Designing an antibody against a TRAM domain protein

A tryptophan on one of the target's strands is the landmark of this site, with a lysine close by and, further along the surface, a loop carrying an aspartate and a threonine. The target is a TRAM domain-containing protein from Verrucomicrobiota, and the sequence may represent just one of its domains.

Target sequence: MQRPKVDDQLTLLTDTGKAEALCAEVLDDPAVEDGIILKVLARGSFERGQQCWIEDEDGSKIGATVKGVEPKQTIDTEVTLSAVLPSE

The binder is an antibody Fv of 236 residues, made of heavy-chain (HC) and light-chain (LC) variable domains.

Starting design: VH: QVQLVQSGAEVKKPGASVKVSCKASGYTFTVFTINWVRQAPGQGLEWMGWILPYDGGTNYAQKVQGRVTMTADTSTSTAYMDLRSLRSDDTAVYYCARVTLTDEPGNPTFKIVWGQGTTVTVSS VL: DIVMTQTPLSLSVTPGQPASISCKSSQSLVNSNGNTFLYWYLQKPGQPPQLLIYEVSNRDSGVPDRFSGSGSGTDFTLKISRVEAEDVGIYYCMQLMLGLWTFGQGTKVEIK

Here is the predicted structure of the unmutated complex.
């Protein structure tokens, strides 16, 4: 999976289901080799520590962990994900 | 290969503390949680909680809340479980474990990799 | 919190005979994607649990086809069509949801 960009549509696959997600922020994580931090807006139930797949529009997947969960107004949850991009 | 290798057996007296280590290899240790599970003799498996090495965040099972501290050292890829104020009913095998993400032929799923276990005996 | 209840808690089986283990959850384990993350493990003495069945009915690599899993919703079954001496141990059903793990109490299988 290539590095996500802001406004990319992603799919989160967790133990509670599949959620469509909008990429709101992507940061390099200098503490983790090939690490990124993503903030996405998604609907659904999320908990910190949840293991998930992040899938792009091409069907490529990477592993991630839910690092933080922040409910927004009425509809969306902001989910902060820690993930590792594949080497090349 | 994901591997979790634990420290050796411990014998403790009531009121003491024990610290079990779990060295991880074969994946990016910092990003994924480590879970701890214990099993008393003749009893079932009991989830104790997890640690996220990234920031040291934890989630403890209610039964051990207040007596357990889980930590991680990202420089050595090692997680630790410290259980304090030991009682005889803390005698158990302690496992570290992690959820792995697998895409078994077009079928993404979650599986668990277990450490070999660490026997902790608490006796007076 | 999800409670997993296994029956029976102990099973004594004549070699070559079938065995059946039930696991019931306090709430549905079917997620919004239609997946059910229900697992069966075998734990032999002195060993960590080893995976037999993932997602209700899928045998893990190297698991003999005499093991089969079935069920849906809240009711699940592990069957061993012909019990062998190497099948002795404690069988657990297990679920994971929202990063929380829950195990059944275990079913001890012994040879008569």
């Amino acid at each position: 999976m290539q590095r996500p960009k802001v406004d990319d549509q992603l799919t989160l696959l967790t133990d509670t289901g599949k959620a469509e997600a909008l990429c709101a922020e992507v940061l390099d994580d200098p503490a983790v080799e090939d690490g990124i931090i993503l903030k996405v807006l998604a609907r659904g139930s999320f908990e910190r520590g949840q293991q998930c797949w992040i899938e792009d529009e091409d069907g490529s997947k990477i592993g991630a962990t839910v690092k933080g969960v922040e409910p927004k107004q009425t509809i969306d949850t902001e989910v902060t994900l820690s993930a590792v991009l594949p080497s090349e | 290969q994901v591997q979790l290798v634990q420290s050796g057996a411990e014998v403790k007296k009531p009121g003491a503390s024990v610290k079990v280590s779990c060295k991880a290899s074969g994946y990016t240790f910092t990003v994924f949680t480590i879970n701890w599970v214990r099993q008393a003799p003749g009893q079932g498996l009991e989830w104790m909680g997890w640690i996220l090495p990234y920031d040291g965040g934890t989630n403890y099972a209610q039964k051990v809340q207040g007596r357990v501290t889980m930590t991680a050292d990202t420089s050595t890829s090692t997680a630790y479980m410290d259980l304090r104020s030991l009682r005889s009913d803390d005698t158990a095998v302690y496992y570290c474990a992690r959820v792995t993400l697998t895409d078994e032929p077009g079928n993404p799923t979650f599986k668990i990799v277990w450490g070999q276990g660490t026997t902790v005996t608490v006796s007076s | 919190d999800i409670v997993m209840t296994q029956t029976p808690l102990s099973l004594s089986v004549t070699p070559g005979q079938p065995a059946s283990i039930s696991c019931k959850s306090s709430q549905s384990l079917v997620n919004s994607n239609g997946n059910t993350f229900l697992y069966w493990y075998l734990q032999k003495p002195g060993q960590p649990p080893q995976l037999l069945i993932y997602e209700v009915s899928n045998r893990d690599s190297g698991v003999p086809d005499r093991f089969s899993g079935s069920g849906s919703g809240t009711d699940f079954t592990l069957k061993i069509s012909r019990v062998e001496a190497e099948d002795v141990g404690i069988y657990y059903c297990m679920q994971l949801m929202l990063g929380l793990w829950t195990f059944g109490q275990g079913t001890k299988v012994e040879i008569k």

Numbering runs sequentially along each chain, following no antibody scheme. However plausible they look, all structures and binding effects here are computed, and none is measured.

At the start, CDR-H3 gathers around the tryptophan, target W53. CDR-H1 lies across target G63 to T65 and reaches V84, CDR-H2 stretches from target D29 to R48, and the LC meets the loop holding target D15 and T16. Each mutant is made from, and compared with, the best design so far, which we call the parent.

1. Q: How does the HC D103M mutant bind compared with the parent? A: It is predicted to bind about as well. In CDR-H3, D103 rests against target W53 and forms a salt bridge with target K61. Methionine gives up both interactions and simply lies against K61. Perhaps that contact compensates, or perhaps the ion pair is worth little, as is common near solvent. The parent stays.

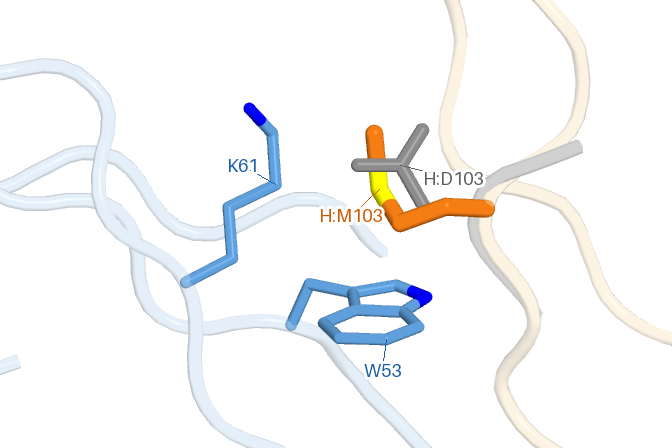
HC D103M beside target W53 and K61, with the old side chain in gray, the new one in orange and the target's residues in blue. Each close-up shows one of several predicted models, with close polar atoms joined by dashes; the description keeps to bonds found in a majority of the models.

2. Q: Is HC G57R a favourable change? A: No, it is predicted to be highly unfavourable. G57, in CDR-H2, only grazes target R48, and the mutant cannot be placed reliably on the target. Arginine would bring bulk and positive charge close to another arginine, and the loop may also need glycine's backbone freedom. Both explanations are inferences. We keep glycine.

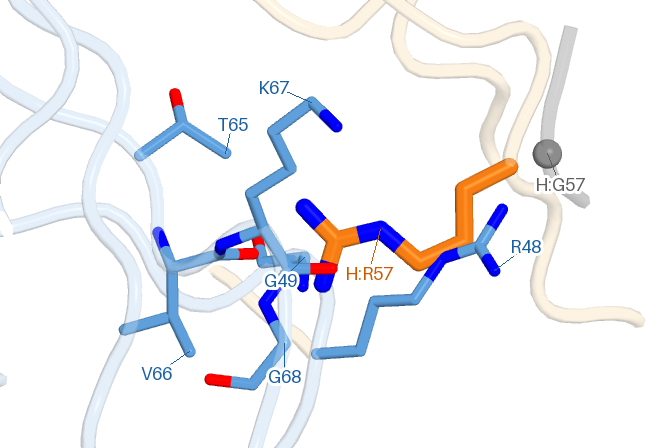
HC G57R laid onto the parent's pose, with target R48, G49 and T65 to G68.

3. Q: Is HC R98I harmful or helpful? A: Very harmful, apparently, going by the prediction. R98 makes only glancing contact with target Q51, and with isoleucine the modelled complex becomes uncertain. So faint a contact does not explain the loss. An arginine at the base of CDR-H3 often braces the loop, and that may be its job here. The swap is dropped.

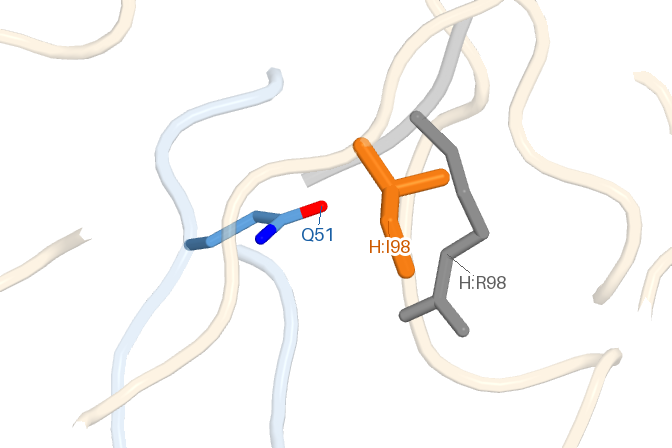
HC R98I near target Q51.

4. Q: Would HC D55N strengthen the grip on the target? A: No, the predicted grip is far weaker. D55, in CDR-H2, forms a salt bridge with target R48, while the mutant yields no dependable binding arrangement. Asparagine has nearly the same shape but no charge, which suggests that negative charge matters beside this basic part of the target, although a change in the loop's own hydrogen bonding is also possible. Aspartate stays.

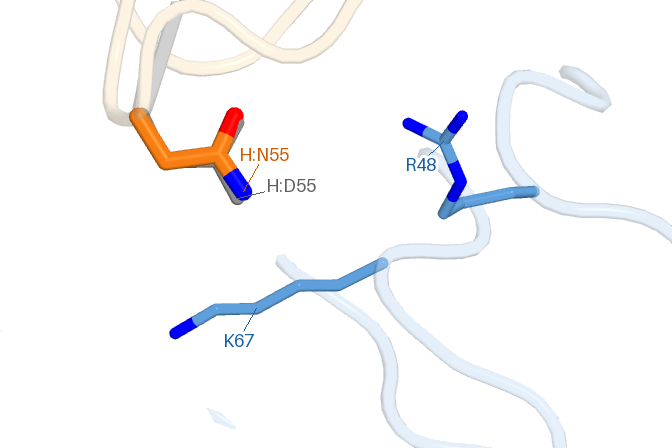
HC D55N with target R48 and K67.

5. Q: Is binding gained or reduced with HC Y54K? A: Gained, according to the prediction. The CDR-H2 tyrosine hydrogen-bonds to target D29 and spreads over target V32, I37, K67 and S82. Lysine covers less ground, but it forms a salt bridge with D29 and still touches K67. Pairing opposite charges plausibly outweighs the lost ring contacts. Nearby, the backbone of HC T58 gains a hydrogen bond to target R48, HC T30 leaves target V32, and HC D55 loses its salt bridge with R48. Since this design improves without that bridge, the bridge alone may not explain the D55N result. This mutant becomes the parent.

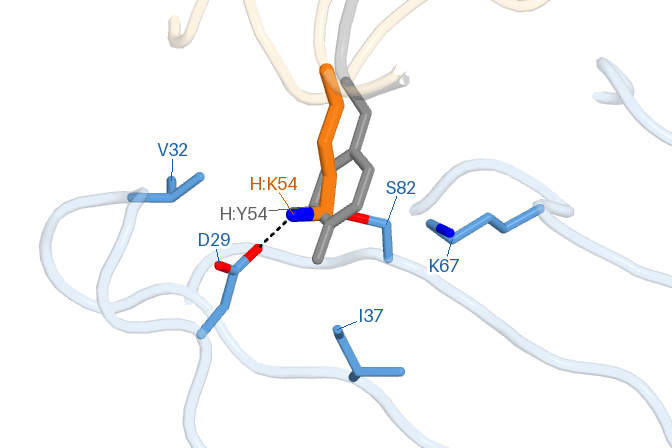
HC Y54K among target D29, V32, I37, K67 and S82.

6. Q: Are HC W50E and LC M97H worth making together? A: Probably not, as binding is predicted to fall sharply. W50, in CDR-H2, lays its broad ring against target R48 and G49. Glutamate hardly reaches either, and forms no salt bridge with the arginine despite its charge. In CDR-L3, histidine touches target T16 just as methionine does. The contacts cast suspicion on the loss of the tryptophan, but a double mutant cannot apportion the blame. Neither swap is kept.

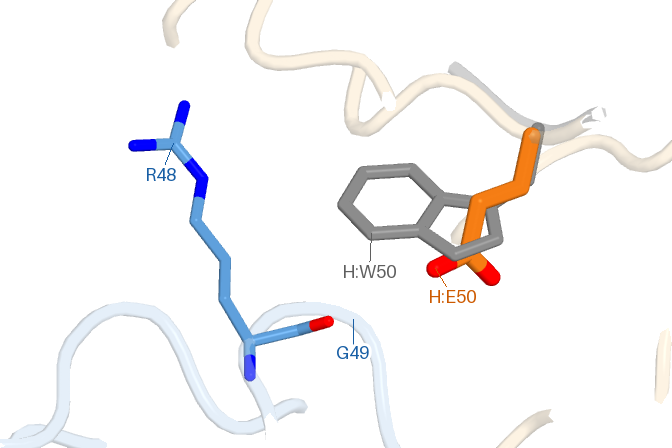
HC W50E beside target R48 and G49.

7. Q: How does a mutant with HC V31R and LC N31H compare with the parent? A: It is expected to bind much more weakly. HC V31, in CDR-H1, nestles among target V32, S82, A83 and V84, its backbone hydrogen-bonded to target T65. LC N31, in CDR-L1, hydrogen-bonds to the backbone of target D15 and lies along T16 and G17. The mutant has no trustworthy placement. A long, charged arginine seems ill suited to the valine's largely nonpolar niche, and histidine may crowd the target loop, but either or both could be responsible. The parent stands.

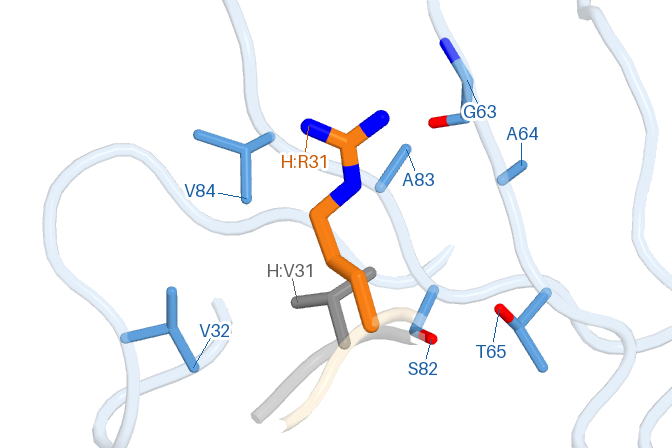
HC V31R with target V32, G63 to T65 and S82 to V84.

8. Q: Does LC M97R count as a favourable swap? A: It is predicted to be neutral, neither favourable nor harmful. Methionine sits against target T16, whereas arginine merely brushes target D15 and T16, without pairing with the aspartate. This CDR-L3 side chain seems to contribute little, which adds to the suspicion of W50E in mutant 6, though histidine has not been tested alone. Methionine remains.

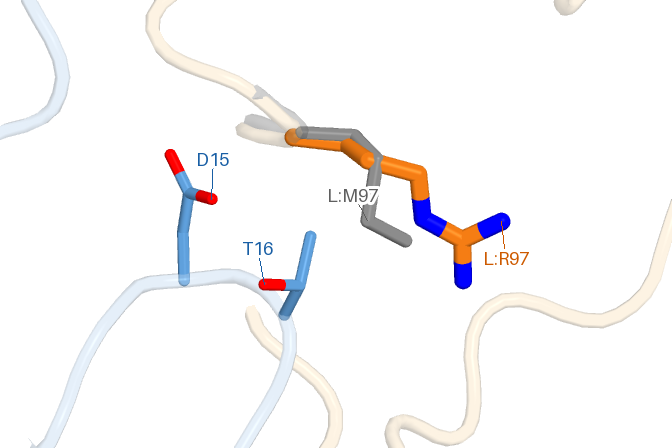
LC M97R near target D15 and T16.

9. Q: Does HC W50T help or harm? A: It harms greatly, by this prediction. With threonine in place of the ring that covers target R48 and G49, no convincing complex emerges. This time position 50 changes alone. A glycine leaves an open patch that a flat ring can cover, and an arginine also lies well against an aromatic face. Neither threonine nor glutamate offers such a surface, which would fit both results. Tryptophan is retained.

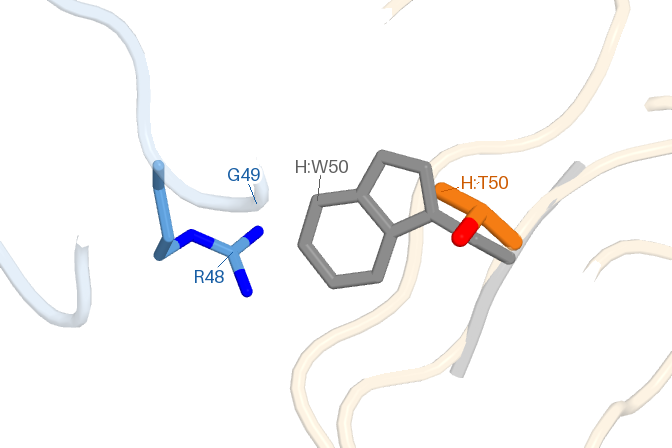
HC W50T laid onto the parent's pose, with target R48 and G49.

10. Q: Would LC F37Y tighten the binder's hold? A: Yes, the modelled binding strengthens. Both rings, in CDR-L1, lean on target D15. Tyrosine's hydroxyl may suit an acidic neighbour better, but no new hydrogen bond appears, so the local contacts leave the gain unexplained. Elsewhere, HC T30 returns to target V32, HC D103 settles against target K61, and HC F110 reaches target L13. Meanwhile LC N31 loses its hydrogen bond to D15, and LC M97 slips off target T16. A small resettling of the whole interface may be the cause. This is the new parent.

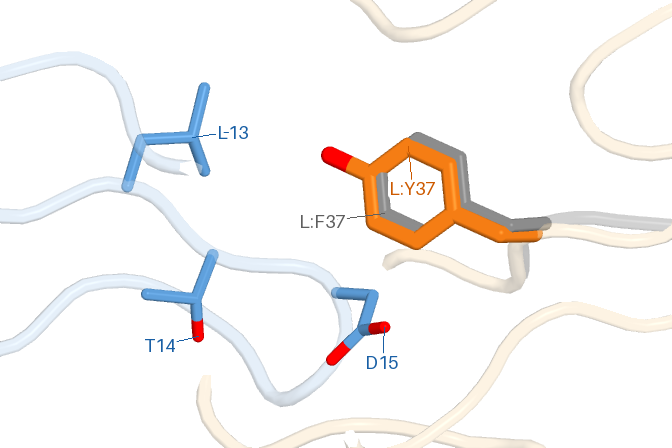
LC F37Y with target L13, T14 and D15.

11. Q: Do HC T33S and HC L101R together gain or reduce binding? A: They reduce it steeply in the prediction. T33, in CDR-H1, touches target G49 and hydrogen-bonds to target Q51. L101, in CDR-H3, fits against target C52, W53 and G63. Where the mutant would sit is unclear. Serine keeps the hydroxyl but loses a methyl group, while arginine puts a charge on a nonpolar patch near target K61. The latter looks more disruptive, but neither swap is tested separately. Both are discarded.

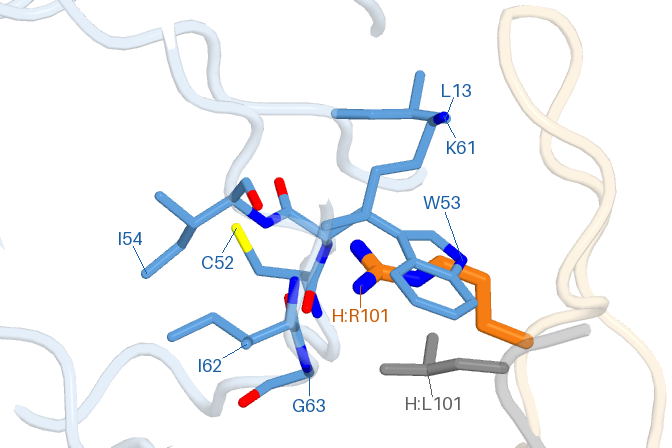
HC L101R laid onto the parent's pose, with target L13, C52 to I54 and K61 to G63.

12. Q: Is LC S32A worth making? A: Probably not, since binding is predicted to fall. In the parent, this CDR-L1 serine shares a backbone-to-backbone hydrogen bond with target T16, and also hydrogen-bonds to the backbone of target T16 and K18. Alanine only skims T16 and G17. It could in principle keep the backbone bond, so the hydroxyl may be what holds the two loops together. HC T30 also leaves target V32, and the backbone of HC T109 loses a hydrogen bond to target W53. Serine stays.

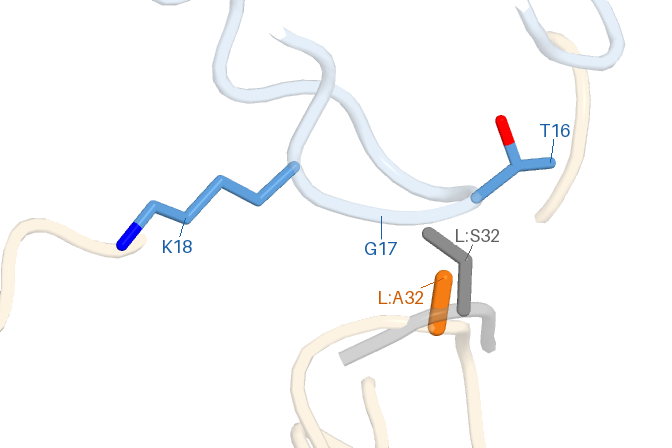
LC S32A beside target T16, G17 and K18.

13. Q: How does the LC N31Y mutant bind relative to the parent? A: Far more weakly, the prediction says. Asparagine lies along target T16 and G17, while tyrosine keeps only T16. HC F110 gains contact with target D15 and LC Y37 with T16, but HC T30, K54 and P108 part from target V32, K67 and K61 respectively. A large ring here may nudge the whole binder out of position. That would also fit the histidine in mutant 7, though a second swap clouds that case. We keep asparagine.

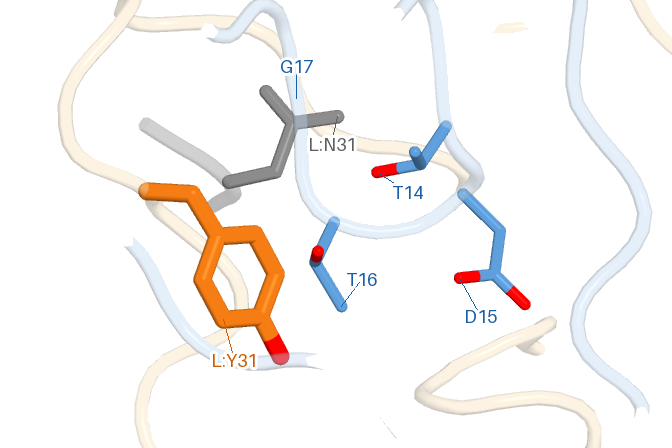
LC N31Y with target T14 to G17.

14. Q: Is the combination of HC T30A and HC V99I favourable? A: Yes, it is predicted to be favourable. In CDR-H1, T30 touches target V32, which alanine scarcely reaches. In CDR-H3, isoleucine meets target Q51 as valine does, with an extra carbon that may fill the space better. HC K54 now lies against target D29 and V32 and loses its close fit against target K67, though the two positive charges remain near each other. LC M97 regains target T16, and HC L101 loses target C52. Alanine may make room for the lysine, but neither swap can claim the credit alone. Both pass into the new parent.

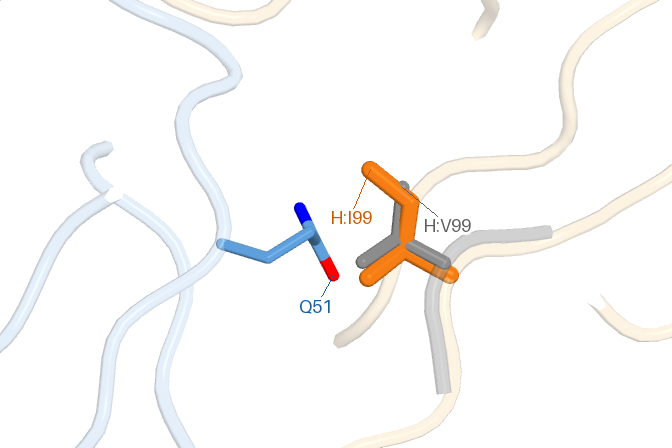
HC V99I beside target Q51.

15. Q: Is LC L98Y harmful or helpful? A: Apparently neither, with predicted binding about the same. L98, in CDR-L3, hydrogen-bonds through its backbone to target D15 and touches target T16, S45, F46 and E47. Tyrosine preserves all this and adds target Q50, while HC F110 loses target L13. The changes may offset each other, and the backbone bond evidently accommodates either side chain. The parent stays.

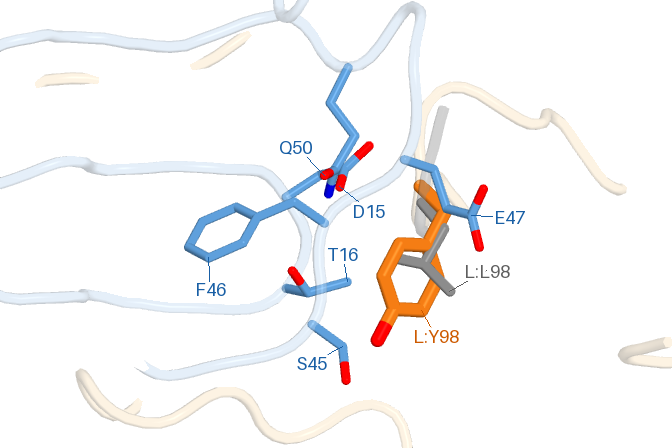
LC L98Y with target D15, T16, S45 to E47 and Q50.

The best design overall is mutant 14, which carries HC T30A, HC Y54K, HC V99I and LC F37Y. It is predicted to bind far better than the starting design, and its interface is modelled with confidence.

Final design: VH: QVQLVQSGAEVKKPGASVKVSCKASGYTFAVFTINWVRQAPGQGLEWMGWILPKDGGTNYAQKVQGRVTMTADTSTSTAYMDLRSLRSDDTAVYYCARITLTDEPGNPTFKIVWGQGTTVTVSS VL: DIVMTQTPLSLSVTPGQPASISCKSSQSLVNSNGNTYLYWYLQKPGQPPQLLIYEVSNRDSGVPDRFSGSGSGTDFTLKISRVEAEDVGIYYCMQLMLGLWTFGQGTKVEIK

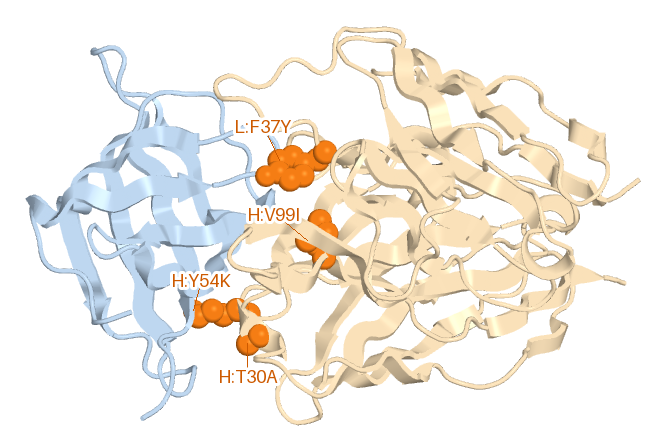
The whole final complex, with the target in pale blue, the binder in pale orange and the side chains that differ from the start as orange spheres.

So what does this target want? Around target W53 and Q51, the predictions favour a largely nonpolar CDR-H3, with HC I99, L101, P108 and F110, and a hydrogen bond from HC T33 to Q51. HC V31 supplies a compact hydrophobic side chain between target V32 and V84. These roles rest on contacts and double mutants, as does the case for alanine at HC 30.

Single swaps speak more directly. The predictions favour tryptophan at HC 50 over target R48 and G49, lysine at HC 54 to pair with target D29, and tyrosine at LC 37 against target D15. They also favour keeping HC D55, G57 and R98, although these make little direct contact in the final complex. Along the target's D15 loop they prefer small polar side chains at LC 31 and 32, with the backbone of LC L98 and G99 hydrogen-bonding to D15.

HC 103, LC 97 and LC 98 each accept a different side chain with little predicted effect. What the predictions argue against is shrinking HC W50, neutralising HC D55, putting arginine at HC 57, replacing HC R98 with a hydrophobe, placing a large ring at LC 31 or removing the hydroxyl at LC 32. Arginine on the nonpolar patches facing HC 31 and HC 101 is suspect too, though less firmly.